Designing an antibody Fv against the toxin HicA

The antibody covers a surface of HicA, a toxin from Eubacteriales, where hydrophobic side chains of the N-terminal helix lie beside the end of the last helix and an acidic C-terminal tail. All structures and effects on binding here are computed predictions, and none has been measured.

The target sequence is: MSTFIKFLLRLCRGPISNDISFDDMSRFLKSIGCSMRKKSGGSHRHFKHPDYEKTITLMENTAIRRYQINDVRELLEHLDMCPEEEE

The starting Fv is: VH: QVQLVQSGGEVKKPGASVKVSCKASGYRYALLDISWVRQAPGQGLEWMGWIDAARDETKYAQKVQGRVSMTIDTHTSTANMELRSLRSDDTAVYYCAKELKYYDSSGKRIYMVVWGQGTTVTVSS VL: DVVMTQSPLSLPVTLGQPASISCRSSQSVKPSKIRLGLSWFQQRPGQSPRRLIYKNSNRDSGVPDRFSGSGSGTDFTLKISRVEAEDVGVYYCMQESQFPFTFGGGTKVEIK

Predicted starting complex, target first:
Amino acid sequence: MSTFIKFLLRLCRGPISNDISFDDMSRFLKSIGCSMRKKSGGSHRHFKHPDYEKTITLMENTAIRRYQINDVRELLEHLDMCPEEEE
Amino acid sequence: QVQLVQSGGEVKKPGASVKVSCKASGYRYALLDISWVRQAPGQGLEWMGWIDAARDETKYAQKVQGRVSMTIDTHTSTANMELRSLRSDDTAVYYCAKELKYYDSSGKRIYMVVWGQGTTVTVSS
Amino acid sequence: DVVMTQSPLSLPVTLGQPASISCRSSQSVKPSKIRLGLSWFQQRPGQSPRRLIYKNSNRDSGVPDRFSGSGSGTDFTLKISRVEAEDVGVYYCMQESQFPFTFGGGTKVEIK
């Protein structure tokens, strides 16, 4: 199982931890088609996907927080990138 | 929008192998799963198999079990199907197919299947 | 393997009239959260197949509402309420309840 798929599955399901770095999440979001924008004067980084109305906001040099992982999970479900589970 | 573009047709002798590729173009996210279906001349559709890279699961039809390998390269969004030890009854058009389930920008749920254009494989002595 | 039997094999129809295609499975076919159950496909002459129906009765996006699917268990029906010239082709049912997935033998629809 590739590193990309392992990372994807962690985001789609299971317990959320705070060991995901900004660099890893940024790389992942870009790999699925997001573009990143930097507002001047801050550590905020805004990720936009062409097929999704909401913007994902992360903080450079900070561990990714639980609510941010949930925001990314919502994006992934919107894109149909999370496998459905049997009940 | 999303298209599946398959490799070109091939002519093979019995006993050889063939590899058919299927590339997702216009796809803005990783290709995670795909099905393969074939159709012999003048015949109906025959399911060959399915690969789901997200579940690490691969399933093949019994008729081709042991002779077929299916892979997905998520980086290039390319699926490959290799059929080995070819026989004359493997002559067919081979299709890849991908189910799409997504929300459009207005929030409407979209369901459809995208099919490749087909790859003709002819096995003759 | 689940055997899918379609009838009729050939269905000549008159434009504007209804058409009905039957599919019967050798074992129960049930949709689930991860399995689509019974699907219907259309293949126009010289073209790749196109899915019309999934999970027994749901139309794919962009499929006209003159197509409807029904049935459960082992007996399934595809109906076309008013046949149009573009509906000529071969129709296949497929079960996606258990591996290996299997197609029916096809029903050729033609205008008489």
């Amino acid at each position: 199982m590739s590193t990309f798929i392992k990372f994807l599955l962690r985001l789609c399901r299971g317990p959320i931890s705070n060991d995901i770095s900004f660099d890893d999440m940024s790389r992942f979001l870009k790999s699925i088609g997001c573009s990143m924008r930097k507002k001047s004067g801050g550590s905020h980084r805004h990720f936009k996907h062409p097929d999704y109305e909401k913007t994902i906001t992360l903080m450079e040099n900070t561990a990714i927080r639980r609510y941010q992982i949930n925001d990314v999970r919502e994006l992934l479900e919107h894109l149909d990138m999370c496998p459905e589970e049997e009940e | 929008q999303v298209q599946l573009v398959q490799s070109g047709g091939e002519v093979k002798k019995p006993g050889a192998s063939v590899k058919v590729s299927c590339k997702a173009s216009g796809y803005r996210y990783a290709l995670l799963d795909i099905s393969w279906v074939r159709q012999a001349p003048g015949q109906g559709l025959e399911w060959m198999g399915w690969i789901d890279a997200a579940r690490d699961e691969t399933k093949y039809a019994q008729k081709v079990q042991g002779r077929v390998s299916m892979t997905i390269d998520t980086h290039t969004s390319t699926a490959n199907m290799e059929l080995r030890s070819l026989r004359s009854d493997d002559t067919a058009v081979y299709y890849c197919a991908k189910e799409l389930k997504y929300y459009d920008s207005s929030g409407k749920r979209i369901y459809m299947v995208v099919w490749g254009q087909g790859t003709t494989v002819t096995v003759s002595s | 393997d689940v055997v899918m039997t379609q009838s009729p094999l050939s269905l000549p129809v008159t434009l504007g009239q209804p058409a009905s295609i039957s599919c019967r499975s050798s074992q129960s076919v049930k949709p689930s959260k991860i399995r689509l159950g019974l699907s219907w496909f259309q293949q126009r002459p010289g073209q790749s197949p196109r899915r019309l129906i999934y999970k027994n009765s749901n139309r794919d996006s962009g499929v006209p509402d003159r197509f409807s699917g029904s049935g459960s268990g082992t007996d399934f029906t595809l109906k076309i309420s008013r046949v149009e010239a573009e509906d000529v082709g071969v129709y296949y049912c497929m079960q996606e309840s258990q591996f290996p997935f299997t197609f029916g033998g096809g029903t050729k629809v033609e205008i008489k």

Numbering runs sequentially along each chain. Binder residues are marked heavy or light, and all others belong to HicA. Initially, heavy Tyr29, Ala30 and Leu32 cover the hydrophobic patch, heavy Arg28 pairs with Asp51, and light Ile34 rests on the tail. Each candidate is built on the parent, the best design so far.

With heavy L32I, Y103L and S105T, the binder is predicted to bind less tightly. In the parent, heavy Leu32 sits against Leu8, heavy Tyr103 leans on His78, and heavy Ser105 grazes Glu53. The candidate cannot be placed reliably, so the responsible change is unclear.

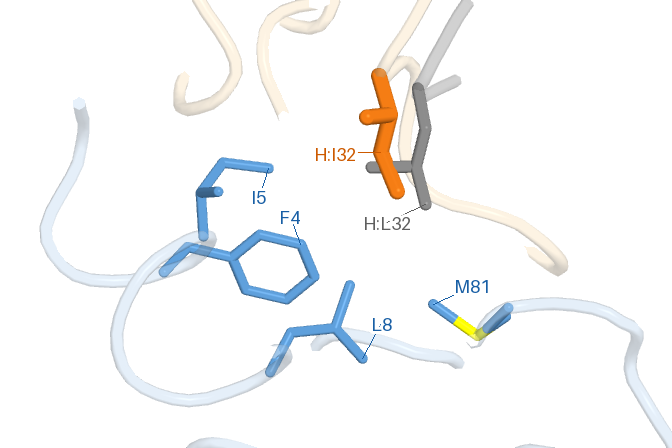
Heavy L32I is shown near Phe4, Ile5, Leu8 and Met81, with the old side chain gray, the new one orange and target residues blue. These views use one predicted model apiece and draw its polar contacts as dashes; the description keeps to bonds found in a majority of the models.

Heavy R28E and D104Y, placed in the parent, shift predicted binding unfavorably. Heavy Arg28 lies against Pro50 and forms a salt bridge with Asp51, while heavy Asp104 has no lasting contact. Glutamate could repel Asp51, though there is no dependable pose to confirm it.

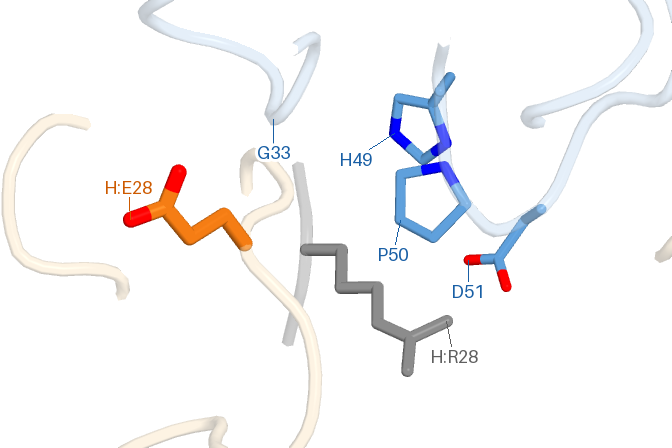
Heavy R28E is shown beside His49, Pro50 and Asp51.

Taken together, heavy R28K and light I34R appear to disfavor binding in the model. Lysine keeps the charge facing Asp51, and arginine might seem suited to the Glu84 to Glu86 stretch under light Ile34. The new pose is uncertain, and charge alone does not explain the result.

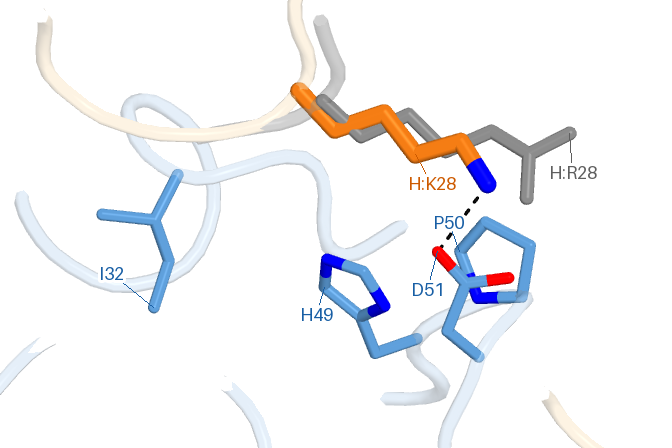
Heavy R28K is shown near the target's Ile32, Pro50 and Asp51.

When heavy L100S and K101R are introduced, the modelled complex is much tighter, and this becomes the parent. In CDR-H3, heavy Leu100 has no steady partner, whereas serine hydrogen-bonds to Asp80. Heavy Lys101 only rests on Asp80, but arginine binds it through the backbone and pairs with Glu84. Heavy Lys98 also gains a salt bridge to Asp80, and heavy Leu32 and Ala54 meet Pro83. A better match to the acidic tail plausibly outweighs losing the Asp51 salt bridge and the packing on His78.

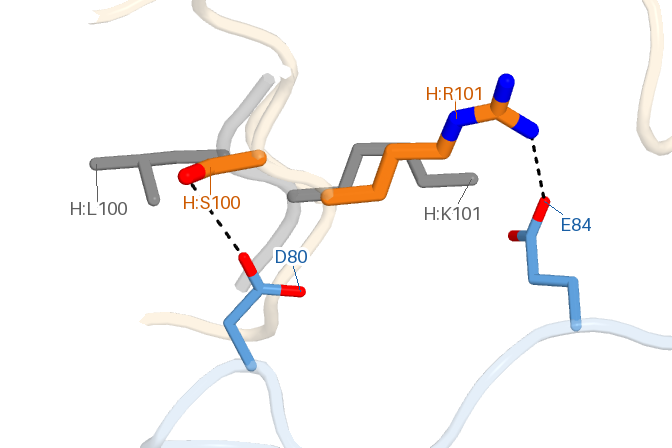
Heavy L100S and K101R are shown with Asp80 and Glu84, the old binder laid onto the new pose.

Heavy A30L and D104T are expected to strongly disfavor complex formation. Heavy Ala30 sits against Phe4, and heavy Asp104 just brushes His78. Leucine may crowd the N-terminal helix, but no reliable pose emerges.

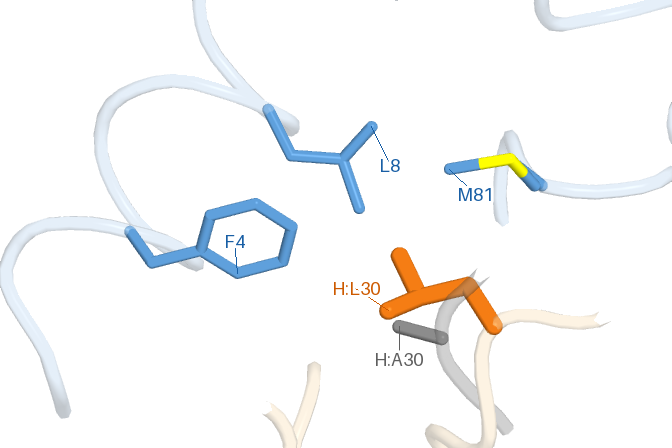
Heavy A30L is shown among Phe4, Leu8 and Met81.

For heavy Y27N and K98Y with light K33R, predicted affinity falls far below the parent's. There, heavy Tyr27 touches Asp51, heavy Lys98 pairs with Asp80, and light Lys33 lies along Glu84, Glu86 and Glu87. Losing a ring or a positive charge could be costly, although the new geometry is unresolved.

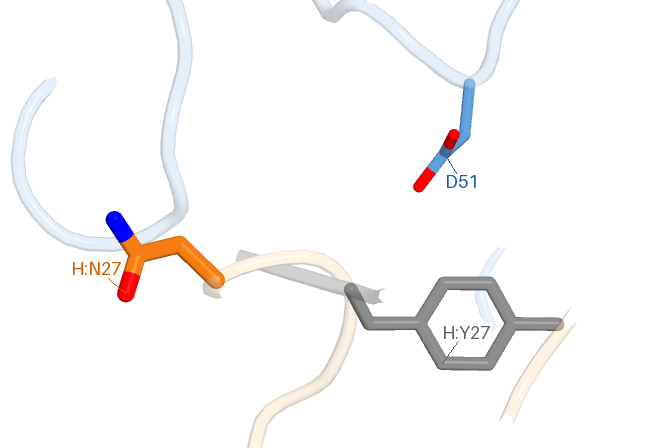
Heavy Y27N is shown beside Asp51, the candidate laid onto the parent's pose.

With heavy Y103T and light R35T, the binder is predicted to bind far less tightly. Heavy Tyr103 now lies against Glu77 and uses its backbone to hydrogen-bond to Glu77 and His78, while light Arg35 skims Glu86. A beta-branched threonine might disturb that backbone, and the lost charge may also matter, but the candidate has no trustworthy placement.

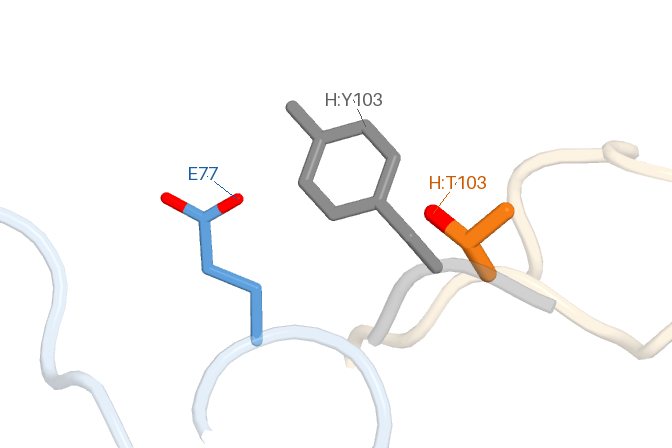
Heavy Y103T is shown next to Glu77.

Heavy S100Y and Y103G, placed in the parent, shift computed binding sharply for the worse. Heavy Tyr100 loses serine's bond to Asp80 and finds no replacement. Heavy Gly103 bonds to His78 but releases Glu77, and heavy Arg101 loses its Glu84 salt bridge. The loop's hold on the acidic residues seems to loosen throughout.

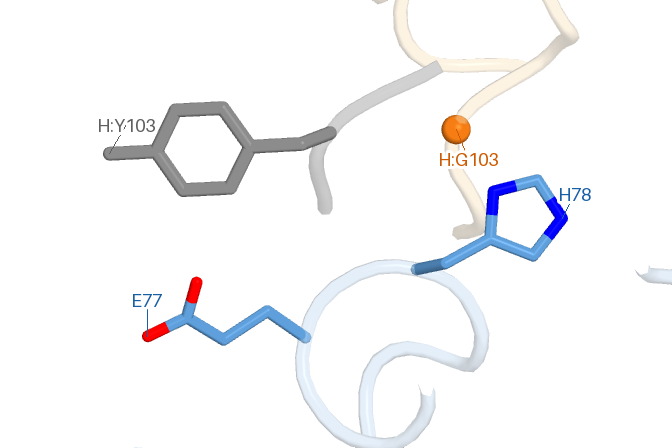
Heavy Y103G is shown with Glu77 and His78.

Taken together, heavy A53L and A54Y appear to favor binding in the model, and both are kept. In CDR-H2, heavy Leu53 only grazes Ile5, as alanine does. Heavy Tyr54 retains alanine's contact with Pro83, adds packing against Met81 and hydrogen-bonds to that residue's backbone, making it the likelier contributor. The pose shifts: heavy Tyr29 takes over Phe4 from heavy Ala30, and heavy Leu32 moves from Leu8 and Met81 to Ile5.

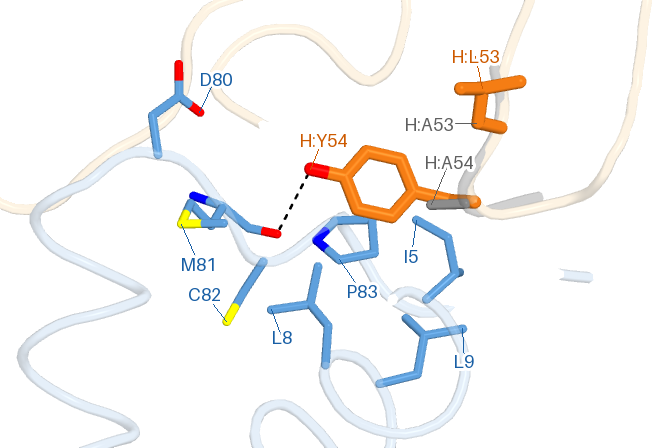
Heavy A53L and A54Y are shown with Ile5, Leu8, Met81 and Pro83.

When heavy D33N and Y103N and light I34G are introduced, the predicted complex is tighter, and all three carry forward. Heavy position 33 stays out of steady contact, heavy Asn103 reproduces tyrosine's contacts with Glu77 and His78, and light Gly34 brushes Glu86 where isoleucine has drifted clear. Elsewhere, heavy Arg109 gains a salt bridge to Glu77, and heavy Arg55 no longer sits near the like-charged Arg13. The benefit may therefore be indirect, and no single change can be credited.

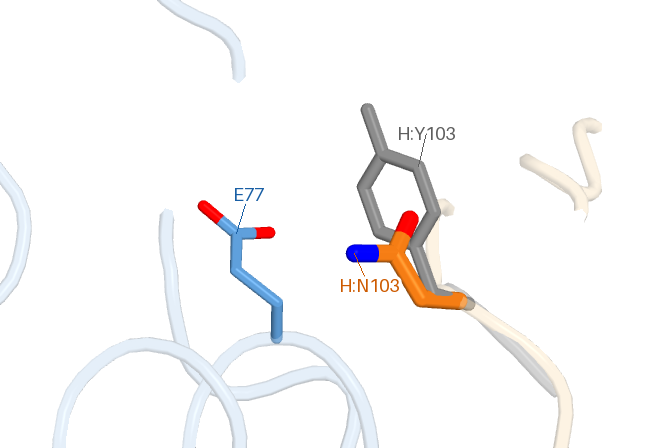
Heavy Y103N is shown beside Glu77.

Heavy S100N and N103Y are expected to strongly disfavor complex formation. Heavy Asn100 scarcely meets Asp80, losing serine's hydrogen bond. Heavy Tyr103 still touches Glu77 but lacks the backbone bonds, although tyrosine makes them in earlier parents. This suggests a displaced loop, for which a new salt bridge from heavy Arg101 to Asp80 does not compensate.

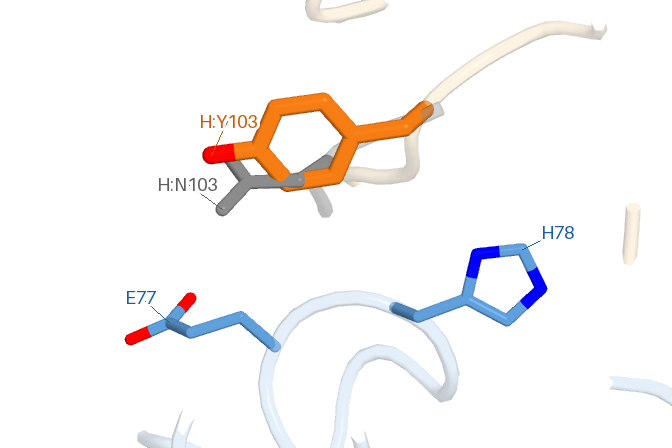
Heavy N103Y is shown with Glu77 and His78.

For heavy D56E and D104G, predicted affinity drops steeply from the parent's. Heavy Glu56 turns a glancing contact with Met1 into packing and a hydrogen bond, while heavy position 104 still just brushes His78. Heavy Tyr27, however, leaves the target's Ser31, Ile32 and Gly33 for His49 and Leu79. That move, or glycine's flexibility in CDR-H3, may be the cost.

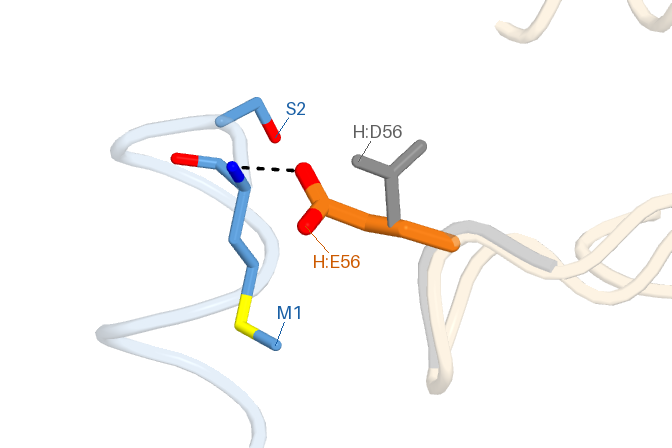
Heavy D56E is shown near Met1 and Ser2.

With heavy R28T and Y54F, the binder is predicted to bind far less tightly. Heavy position 28 trades Ser31 for Ile32. Lacking the hydroxyl, heavy Phe54 gives up Met81 and lies on Leu9 and Pro83. The pose shifts and heavy Tyr27 again leaves its patch, so either change could be responsible.

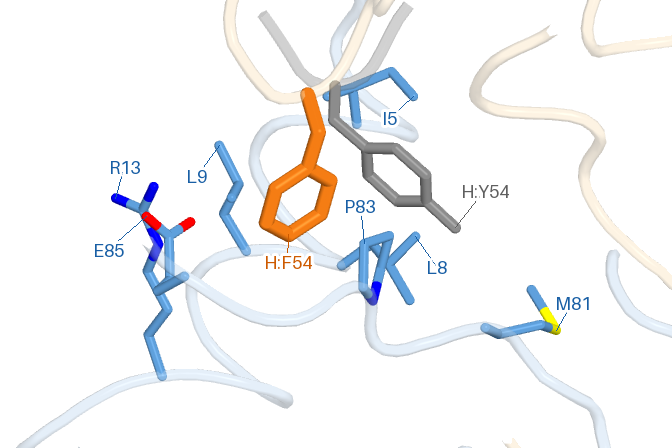
Heavy Y54F is shown among Leu9, Met81 and Pro83.

Heavy Y54V and N103R, placed in the parent, shift modelled binding very unfavorably. Heavy Arg103 keeps asparagine's contacts and adds a salt bridge to Glu77, while heavy Val54 exchanges Met81 for Leu9. The parallel with phenylalanine suggests that tyrosine's hold on Met81 matters, although neither candidate isolates it.

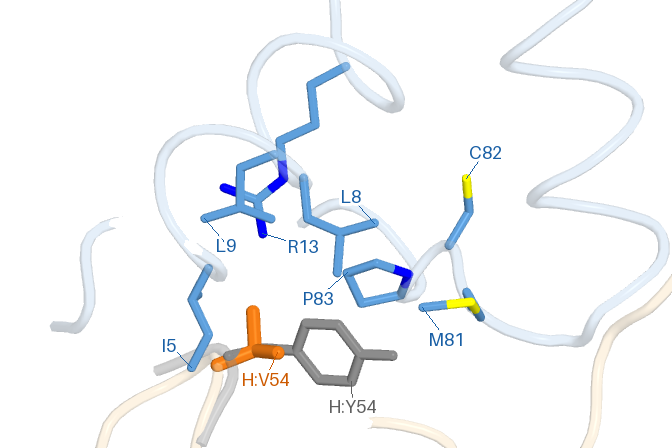
Heavy Y54V is shown among Leu9, Met81 and Pro83.

Taken together, heavy K98R and Y102H appear to strongly disfavor binding in the model. Heavy Lys98 by now hardly reaches Asp80, whereas arginine forms a salt bridge with it and hydrogen-bonds to its backbone. Heavy His102 rests on Asp80 as tyrosine does. Heavy Tyr27 slips off Ser31, but the contacts do not readily explain so large a decline.

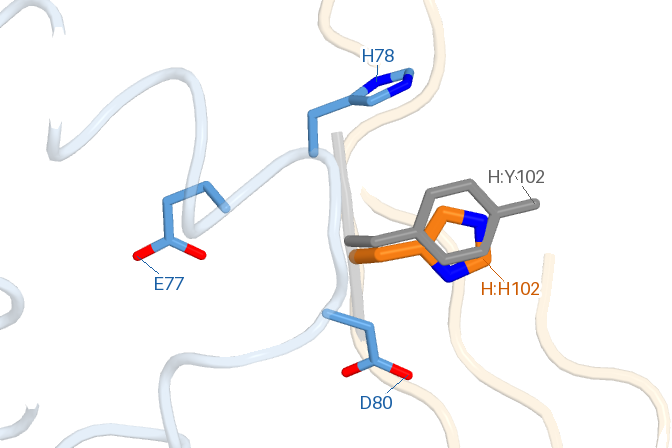
Heavy Y102H is shown with Glu77, His78 and Asp80.

When heavy N103Y and Y111L are introduced, the computed complex is much weaker. Heavy Tyr103 loses the backbone bonds and only skims Glu77, and heavy Leu111 gives up a faint contact with Glu84. Heavy Tyr27 also leaves Ser31 through Gly33, so the disturbance seems to spread beyond CDR-H3.

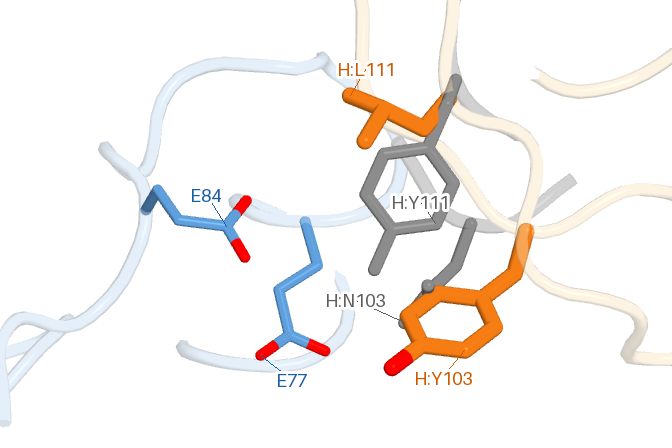
Heavy N103Y and Y111L are shown with Glu77 and Glu84.

The best design overall carries heavy D33N, A53L, A54Y, L100S, K101R and Y103N with light I34G. It is predicted to bind far better than the starting Fv, with a confidently modelled interface.

Its sequence is: VH: QVQLVQSGGEVKKPGASVKVSCKASGYRYALLNISWVRQAPGQGLEWMGWIDLYRDETKYAQKVQGRVSMTIDTHTSTANMELRSLRSDDTAVYYCAKESRYNDSSGKRIYMVVWGQGTTVTVSS VL: DVVMTQSPLSLPVTLGQPASISCRSSQSVKPSKGRLGLSWFQQRPGQSPRRLIYKNSNRDSGVPDRFSGSGSGTDFTLKISRVEAEDVGVYYCMQESQFPFTFGGGTKVEIK

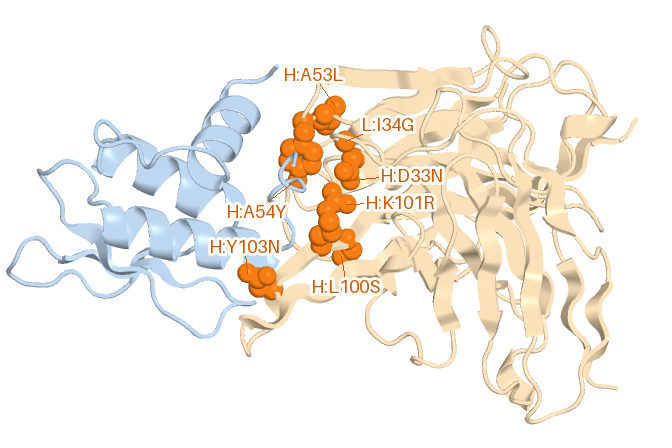
The whole final complex is shown with HicA pale blue, the binder pale orange and side chains that differ from the start as orange spheres.

The predictions favor a CDR-H3 that meets HicA's acidic end with hydrogen bonds and well-placed positive charge. That means a small hydroxyl at heavy 100 for Asp80, arginines at heavy 101 and 109 for Glu84 and Glu77, and a residue at heavy 103, here asparagine, whose backbone stays bonded to Glu77 and His78. They also favor tyrosine at heavy 54, which offers both a ring and a hydroxyl to the Met81 and Pro83 stretch. In CDR-H1, aromatic and aliphatic side chains carry the packing: heavy Tyr27 on Ser31 through Gly33, heavy Tyr29 on Phe4 and heavy Leu32 on Ile5.

Since the changes come in groups, advice on any single position is an inference. The predictions argue against residues larger than serine at heavy 100, purely hydrophobic ones at heavy 54, added bulk at heavy 30, and changes that dislodge heavy Tyr27. An extra salt bridge is a poor guide by itself, as several candidates gain one to Asp80 or Glu77 and are still predicted to bind far worse.